The binder covers a long, mixed surface on its target, a tetratricopeptide repeat protein from Bacillaceae. One end of that surface is a helix near the start of the target chain, lined with lysines and small or greasy side chains. The middle is a largely hydrophobic stretch with several aromatic rings, and the far end is a short segment late in the chain where a loop carrying an acid leads into a helix. The binder is a minibinder of 67 residues. Every structure here is a model, and every effect on binding is a computed judgement, read from how a structure prediction model scores the interface; nothing has been measured.

Target sequence: MRIVDFKKSISDLSKFIYFDNNDYLREKTSNPLKLKEVIAEAENLLKTNKEDKYFLYGTIGNLYRICGEPQRAINYLNYCLSYASEEGNIRNEIVTLIRLGEALKYDKKHKEALEFFDEALNKCKANKIDAYLDFALQHKGKSLMELGKFVEAEKCFIQAFQLREFKGDPTLIDSTKQALDLVKRLKNQ

Starting design: SRSELVWALMQILRRPLTEDEVKRFVREHFDPDDRAKFEELLRQTGGDYDVALRIFYINVNDALWLW

This is the structural model for those sequences.
Amino acid sequence: MRIVDFKKSISDLSKFIYFDNNDYLREKTSNPLKLKEVIAEAENLLKTNKEDKYFLYGTIGNLYRICGEPQRAINYLNYCLSYASEEGNIRNEIVTLIRLGEALKYDKKHKEALEFFDEALNKCKANKIDAYLDFALQHKGKSLMELGKFVEAEKCFIQAFQLREFKGDPTLIDSTKQALDLVKRLKNQ
Amino acid sequence: SRSELVWALMQILRRPLTEDEVKRFVREHFDPDDRAKFEELLRQTGGDYDVALRIFYINVNDALWLW
């Protein structure tokens, strides 16, 4: 299998992934067997493919998180972070810190997750990279919401929403709007 | 801009696309560099325009899975 054949197989996975409104908008799968098949394809590609290791480790990590295996996700994403750091690729480091924070949150390690989101935010600011600020804030807010820190979570979502409105991406705007609606409901319980 | 291209790709890729729809999108949105990358993907996918555009989207979306 070539990397292009693998990317074909993942191009349609979004139909098997949903946000669970009854579980803090955590991403889950309606078809864990399909996601695990794709993970196995990626793991097999890693045996013979050096050029795409960052992409493959990151994809495996995210899919394991969505499949409910966050400890395995963390292992792959740590390798992904080391790979990005050794290359000096700051953008890939920022993205991977956010992905690690999400996996740690799924593993009930919310304090550590917040540390990774804050490191991602600090790297964005230190390097004047604005492209990932909304992602870091969105996922920090979701972790704070799971901890019951609703006022702090809402502040994060408002900032992410303003950034996403400036970007003009309707899918990202809607994602943050759902998070704002949820945190406001939880605040009023 | 790159962000505008990623957003445009996300909108059009919500459903399967015909060859003519993809050709029109490429003509309207891609610079020569992006067109060259797309033509290589088209060759690698055996002339499947819809799949080639979907793989192009995966390649340019560095925030994949971050929602």

Three parts of the binder make the modelled contacts. Helix 1 lies by the late segment of the target: Trp7 hydrogen-bonds to the backbone of Gly168 and packs against Asp169 and Pro170, while Met10 rests on Thr171. Helix 4 lies along the target's first helix, with Val51 on Lys8, Arg54 on Ser11, Ile55 on Val4, Lys7 and Lys8, and Ile58 on Lys7, Ile10, Ser11 and Phe55. Beside it, Asn59 hydrogen-bonds to Lys7, and Gln44 in helix 3 reaches Val4 and Arg2. The binder's last residues, 62 to 67, fill the middle. Asp62 hydrogen-bonds to Tyr132, Ala63 touches Phe135, the backbone of Leu64 bonds to Arg99, Trp65 sits among Leu13, Ile17, Asn62 and Leu63, Leu66 meets Val95, Ile98 and Phe135, and Trp67 covers Phe19 and Thr171.

The first round makes two mutations, Q11K in helix 1 and A63Y in the tail. The modelled interface deteriorates sharply, so the starting design remains the best design so far. Gln11 only grazes the target's Pro170 and Thr171, and Lys11 loses even that. Tyr63 keeps the contact with Phe135 and adds Tyr132, and the neighbouring Trp65 and Leu66 each pick up a contact too. On paper this is a gain, so the contacts do not explain the result. It is a useful early warning that more contact does not guarantee a better prediction.

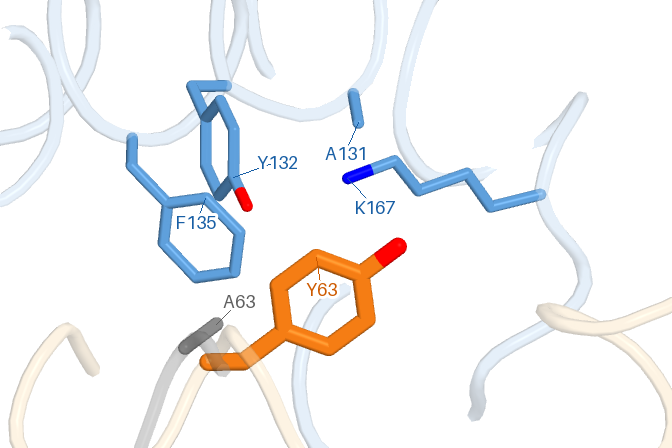
Binder mutation A63Y, with the old side chain in gray, the new one in orange and target residues Ala131, Tyr132, Phe135 and Lys167 in blue. Each close-up shows one of several predicted models, with close polar atoms joined by dashes; only those that persist from model to model count as bonds in the text.

The next round combines R54K in helix 4 with D62K and L64A in the tail. Again the modelled interface deteriorates sharply, and the starting design stays in place. Before the change, Arg54 packs on the target's Ser11, Asp62 hydrogen-bonds to Tyr132, and Leu64 bonds to Arg99 through its backbone. Afterwards the model cannot place the complex with confidence, so no new contacts can be read. D62K turns an acid into a base, which may cost the bond to Tyr132, but three mutations came together and none can be singled out.

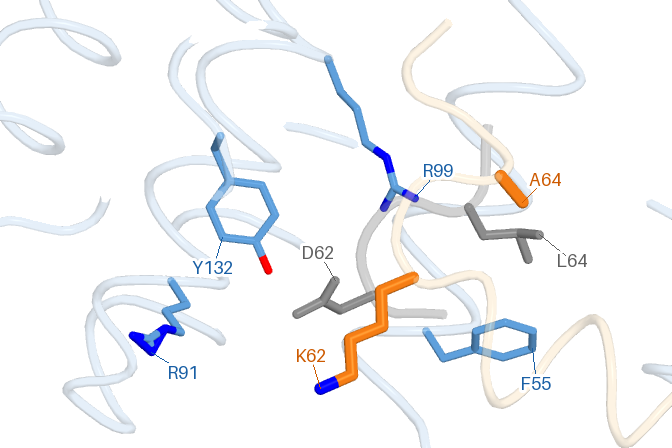
Binder mutations D62K and L64A, near target residues Phe55, Arg91, Arg99 and Tyr132.

Now the mutations are Q44S in helix 3 and V51Q in helix 4, both facing the start of the target chain. The modelled interface is much worse for them, and neither is kept. Gln44 packs on the target's Val4 and bonds to Arg2 through its backbone; Val51 lies against Lys8. With both replaced, the predicted placement of the binder becomes uncertain. One plausible cost is size: serine is much shorter than glutamine and offers less to pack on Val4. The round cannot separate that from the effect of V51Q.

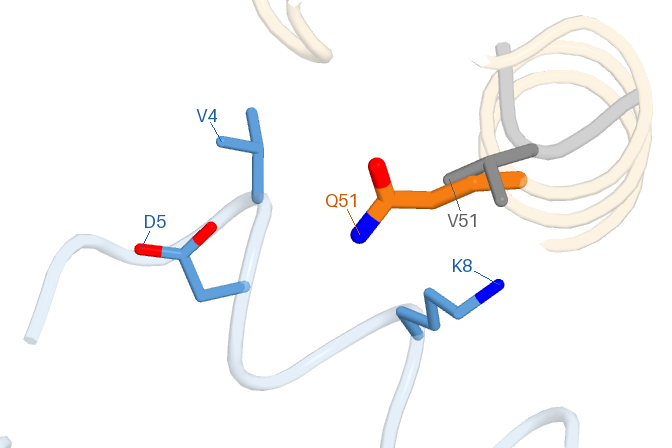
Binder mutation V51Q, near target residues Val4, Asp5 and Lys8.

The same corner is tested with Q44R, T45E and I55A. The modelled interface deteriorates by a large margin, and the starting design is still the one to build on. Thr45 has no steady contact with the target to lose. Ile55 has more at stake, because it packs on Val4, Lys7 and Lys8. Alanine is far smaller and probably gives up much of that packing, although the model settles on no reliable pose that would show it, and Q44R may also contribute.

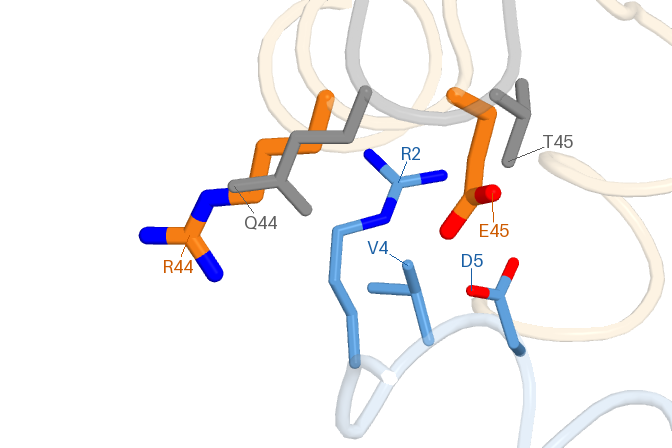
Binder mutations Q44R and T45E, near target residues Arg2, Val4 and Asp5.

In this round the mutations sit at opposite ends of the binder: S3E in helix 1 and W67Q at the last residue. The modelled interface improves, and both are carried forward into the best design so far. Ser3 has no steady contact, and Glu3 just brushes the target's Ala131. Trp67 packs on Phe19 and Thr171, with backbone hydrogen bonds to Arg164 and Ser175. Gln67 still packs on Phe19, moves from Thr171 to Leu172, and keeps only the backbone bond to Arg164. Trp65 also lets go of Ile17. The contact list shrinks while the prediction gets better, so it does not account for the gain, nor does it say which mutation matters more. It does suggest that a large aromatic ring at position 67 is not essential.

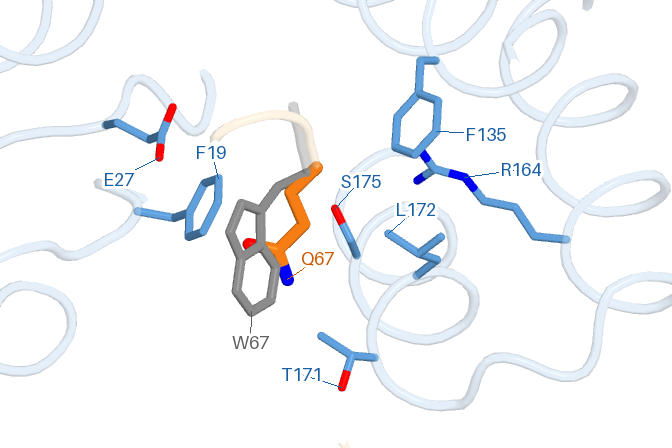
Binder mutation W67Q, near target residues Phe19, Phe135, Arg164, Thr171, Leu172 and Ser175.

Position 67 changes again, to methionine, in a round that pairs Q67M with I58R in helix 4. The modelled interface deteriorates sharply, so Gln67 and Ile58 both stay. Ile58 packs on the target's Lys7, Ile10, Ser11 and Phe55. Arginine brings a positive charge to a place that already holds a lysine and is otherwise mostly greasy, which is a likely reason for the loss of a confident pose. Q67M is never seen alone, so its own effect remains open.

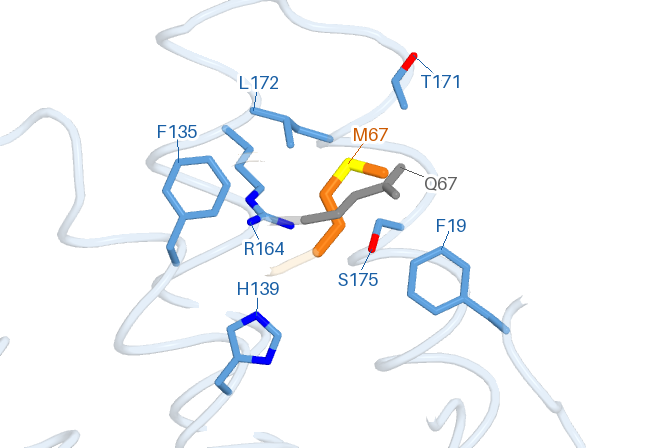
Binder mutation Q67M, near target residues Phe19, Phe135, His139, Arg164 and Leu172.

Next come M10K in helix 1 and W65Y in the tail. The modelled interface holds level, and without an improvement the best design so far is unchanged. Met10 packs on the target's Thr171; Lys10 leaves it and forms a salt bridge with Asp169. Trp65 packs on Ile10, Leu13, Asn62 and Leu63, whereas the smaller Tyr65 reaches only Asn62 and Thr59. Leu66 gains Ile98, and Gln67 loses Leu172. A new charge pairing at one end may be offsetting thinner packing in the middle, though the round cannot prove such a balance.

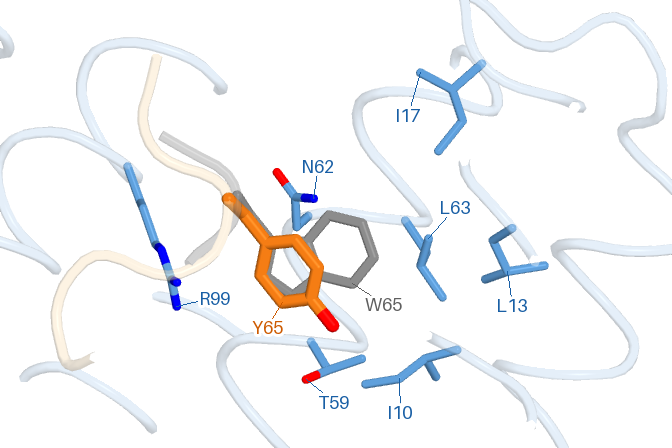
Binder mutation W65Y, near target residues Ile10, Leu13, Thr59, Asn62 and Leu63.

Two polar positions are next, with Q44E in helix 3 and N59A in helix 4. The modelled interface deteriorates sharply, and both original residues remain. Here the pose can still be read. Glu44 keeps everything Gln44 had: packing on the target's Val4 and a backbone hydrogen bond to Arg2. At position 59 there is a visible loss, since Asn59 hydrogen-bonds to Lys7 and Ala59, with no polar group on its side chain, merely grazes it. That missing bond is the likelier culprit, but Q44E is not cleared.

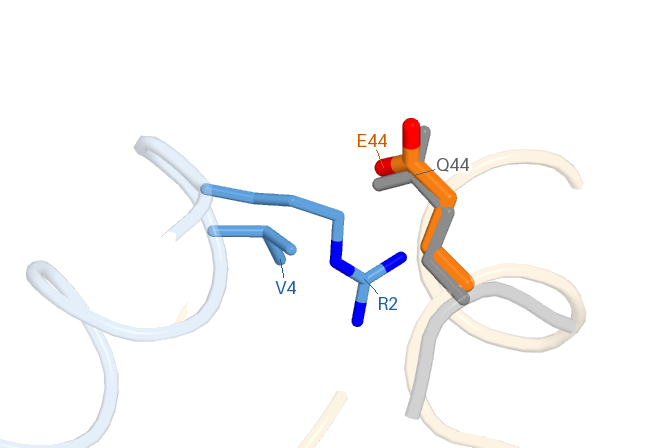
Binder mutation Q44E, near target residues Arg2 and Val4.

Helix 4 then takes three mutations at once, I55M, I58V and N59E. The modelled interface is far worse, and none of them is adopted. The two isoleucines pack against the target's first helix, from Val4 to Ser11, with Ile58 also reaching Phe55. The new pose is too uncertain to trust. Valine is slightly smaller than isoleucine and may fill the space at position 58 less well. Glu59 might look like a natural partner for the positive Lys7, but in this company it does not rescue the prediction.

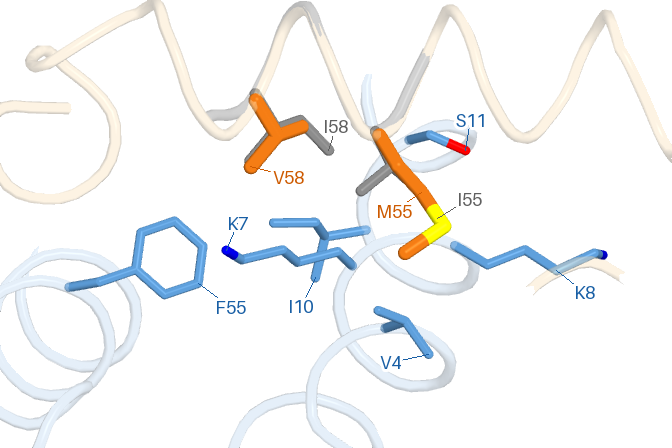
Binder mutations I58V and I55M, laid onto the earlier design's pose near target residues Val4, Lys7, Lys8, Ile10, Ser11 and Phe55.

Q11K returns, this time with W65V. The modelled interface deteriorates heavily, and the best design so far keeps Gln11 and Trp65. Gln11 has only slight contact with the target's Pro170 and Thr171, so there is little there to lose. Trp65 is more deeply involved, among Ile10, Leu13, Asn62 and Leu63. Valine is much smaller and has no aromatic ring, which probably leaves that patch poorly covered. This fits the earlier round, where tyrosine, still aromatic, appeared in a design that held level. Lys11 is present in both of its rounds when the prediction falls, so it stays under suspicion.

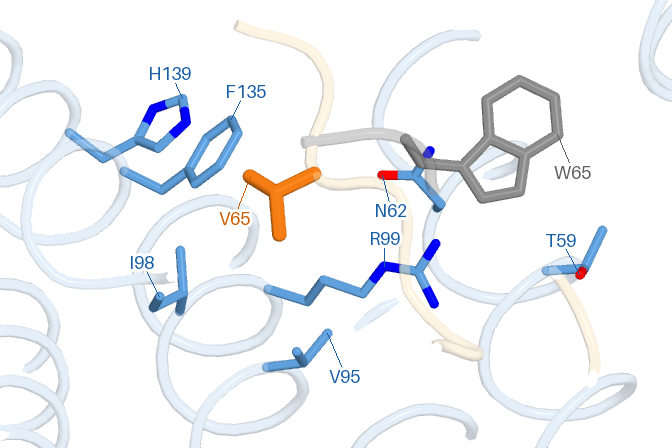
Binder mutation W65V, near target residues Thr59, Asn62, Val95, Ile98 and Phe135.

The following round joins R54E in helix 4 to D62Y and A63E in the tail. The modelled interface deteriorates sharply once more, and the best design so far stands. Arg54 packs on the target's Ser11, Asp62 bonds to Tyr132, and Ala63 rests on Phe135. No dependable pose replaces these contacts. Setting a charged glutamate against the greasy ring of Phe135 is one plausible problem, but with three mutations the blame cannot be assigned.

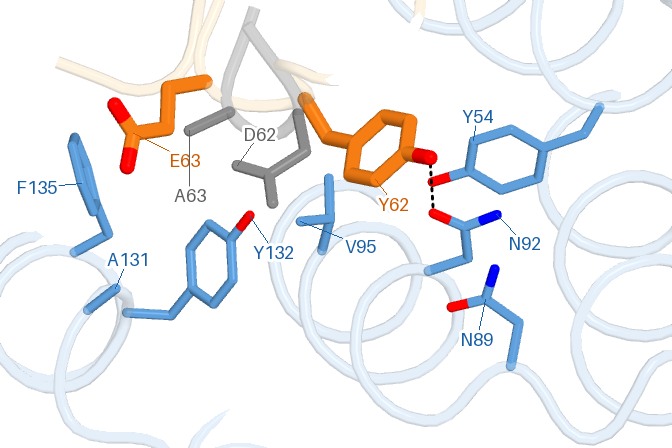
Binder mutations D62Y and A63E, near target residues Asn92, Val95, Ala131, Tyr132 and Phe135.

Position 62 changes again in a round of I55L, D62F and L64Y. The modelled interface is much worse, and nothing is carried forward. Phenylalanine has no polar group on its side chain, so it cannot replace the hydrogen bond that Asp62 makes to the target's Tyr132, and this may be part of the cost. I55L keeps a greasy side chain of the same size but a different shape, and its share is unknown, as is that of L64Y. The model again gives no firm placement.

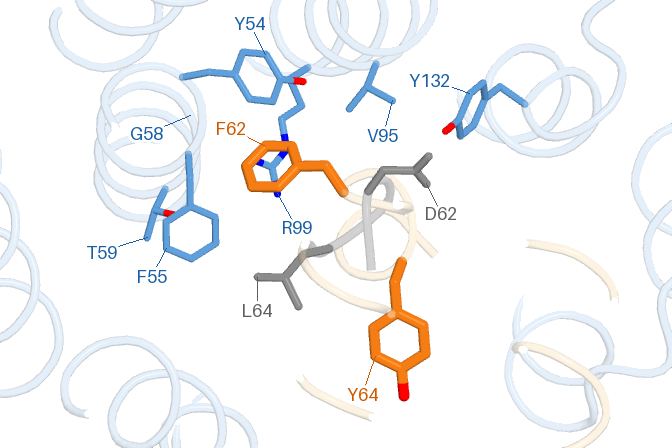
Binder mutations D62F and L64Y, near target residues Phe55, Thr59, Val95, Arg99 and Tyr132.

Attention moves to helix 1, with E4A, W7H and R14K. The modelled interface improves, and all three mutations join the best design so far. Residue 4 has no steady contact in either form. His7 keeps the hydrogen bond to the backbone of the target's Gly168, adds one to Asp169, and still packs on Asp169 and Pro170. Lys14 hydrogen-bonds to Thr171, which Arg14 only skimmed. Elsewhere, Glu3 now forms a salt bridge with Lys167, Leu66 gains Ile98, and the backbone of Gln67 bonds to Ser175. These added polar contacts may underlie the gain, but no single mutation can claim it.

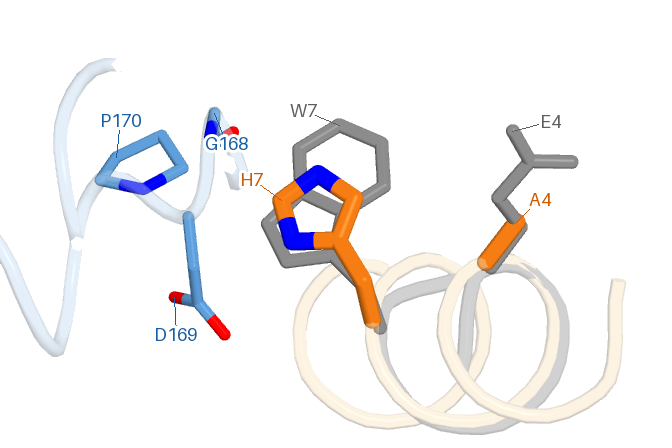
Binder mutations W7H and E4A, near target residues Gly168, Asp169 and Pro170.

Two leucines in the tail become isoleucines, L64I and L66I. The modelled interface deteriorates sharply, and both leucines are retained. Ile64 keeps the backbone hydrogen bond to the target's Arg99. Ile66 still packs on Ile98 and Phe135, and even adds Arg99 and a backbone bond to His139. The contacts offer no explanation. Isoleucine branches closer to the backbone than leucine does, so a strained fit is possible, but nothing listed here shows it.

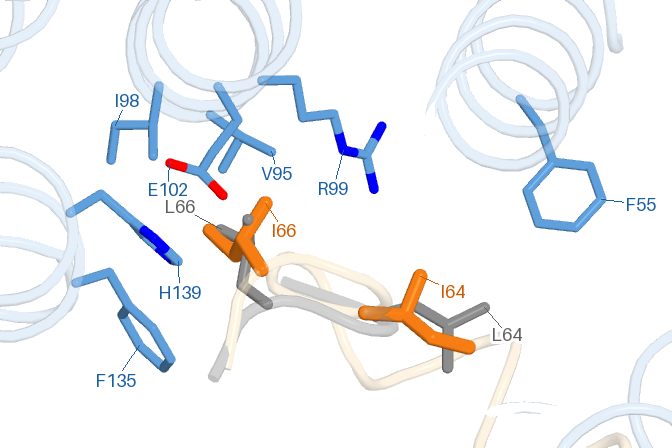
Binder mutations L66I and L64I, near target residues Val95, Ile98, Arg99, Phe135 and His139.

The next pair is E3Q in helix 1 and D62L in the tail. The modelled interface is far worse, and Glu3 and Asp62 remain. Glu3 pairs with the target's Lys167, and Asp62 hydrogen-bonds to Tyr132. Each mutation removes a negative charge: glutamine is neutral and cannot form the salt bridge, and leucine is not polar at all. Either loss could contribute to the uncertain pose that results.

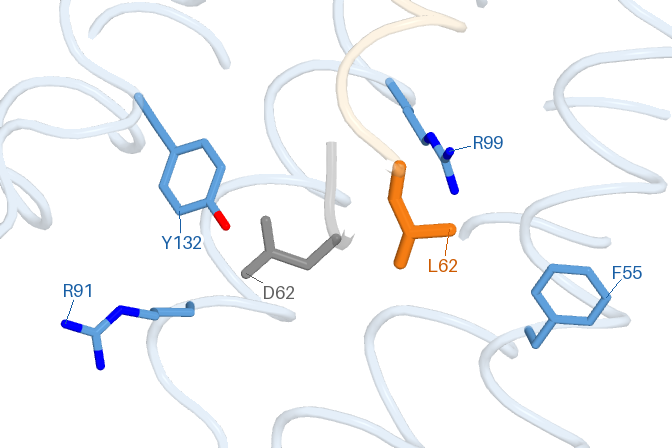
Binder mutation D62L, near target residues Phe55, Arg91, Arg99 and Tyr132.

Helix 1 changes again through H7A and M10R. The modelled interface improves, and both mutations enter the best design so far. Ala7 gives up the hydrogen bonds to the target's Gly168 and Asp169 and keeps only some packing on Asp169. Arg10 adds a salt bridge with Asp169 and packs on Asp169, Thr171 and Leu172, where Met10 had only Thr171. Lys14 now packs on Thr171 as well, while Gln67 loses its backbone bond to Ser175. The likely reading is that opposite charges at Arg10 and Asp169 outweigh what residue 7 gives up.

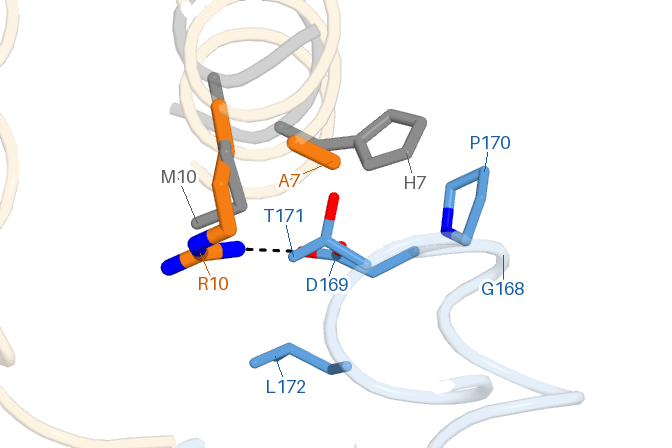
Binder mutations M10R and H7A, near target residues Gly168, Asp169, Pro170, Thr171 and Leu172.

This last design is the overall best, and its modelled interface is far better than that of the starting design. It differs by S3E, E4A, W7A, M10R, R14K and W67Q.

Final design: SREALVAALRQILKRPLTEDEVKRFVREHFDPDDRAKFEELLRQTGGDYDVALRIFYINVNDALWLQ

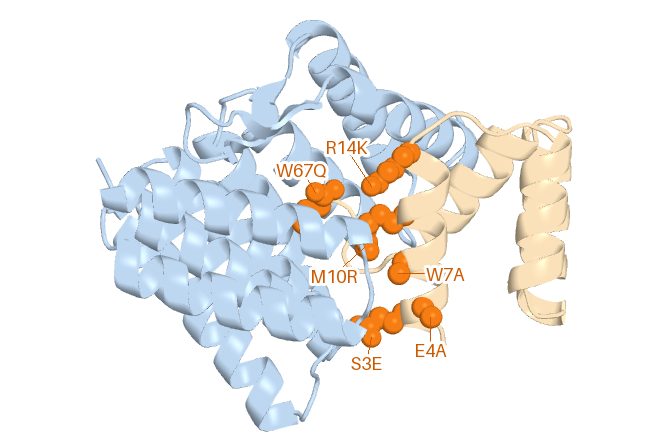
The whole final complex, with the target in pale blue, the binder in pale orange and the side chains that differ from the start as orange spheres.

What does this target want from a binder? At its late segment, the predictions favor charge that matches: a negative residue at position 3 to meet Lys167, and a positive one at position 10 to meet Asp169. Lysine at 10 makes the same pairing, but in a round that only holds level. Lysine at 14 suits Thr171, and position 7 tolerates a small side chain once Arg10 is present. Gln67 appears in every improved design, although it first arrived together with S3E.

Along the target's first helix, the predictions favor leaving the greasy surface of helix 4 alone. Isoleucine at 55 and 58 is the safest choice, since every round that alters either one fares far worse. Valine at 51 and asparagine at 59 also look worth keeping, as does Gln44, though these were always changed in company.

In the middle, position 65 seems to need a broad aromatic side chain. Position 62 favors aspartate: lysine, tyrosine, phenylalanine and leucine all appear in rounds that fail badly. Leucines at 64 and 66 and a small alanine at 63 are likewise best left as they are. What to avoid, then, is a charge set into the greasy patches, a shrunken side chain where packing is broad, and the assumption that a longer list of contacts means a better predicted interface.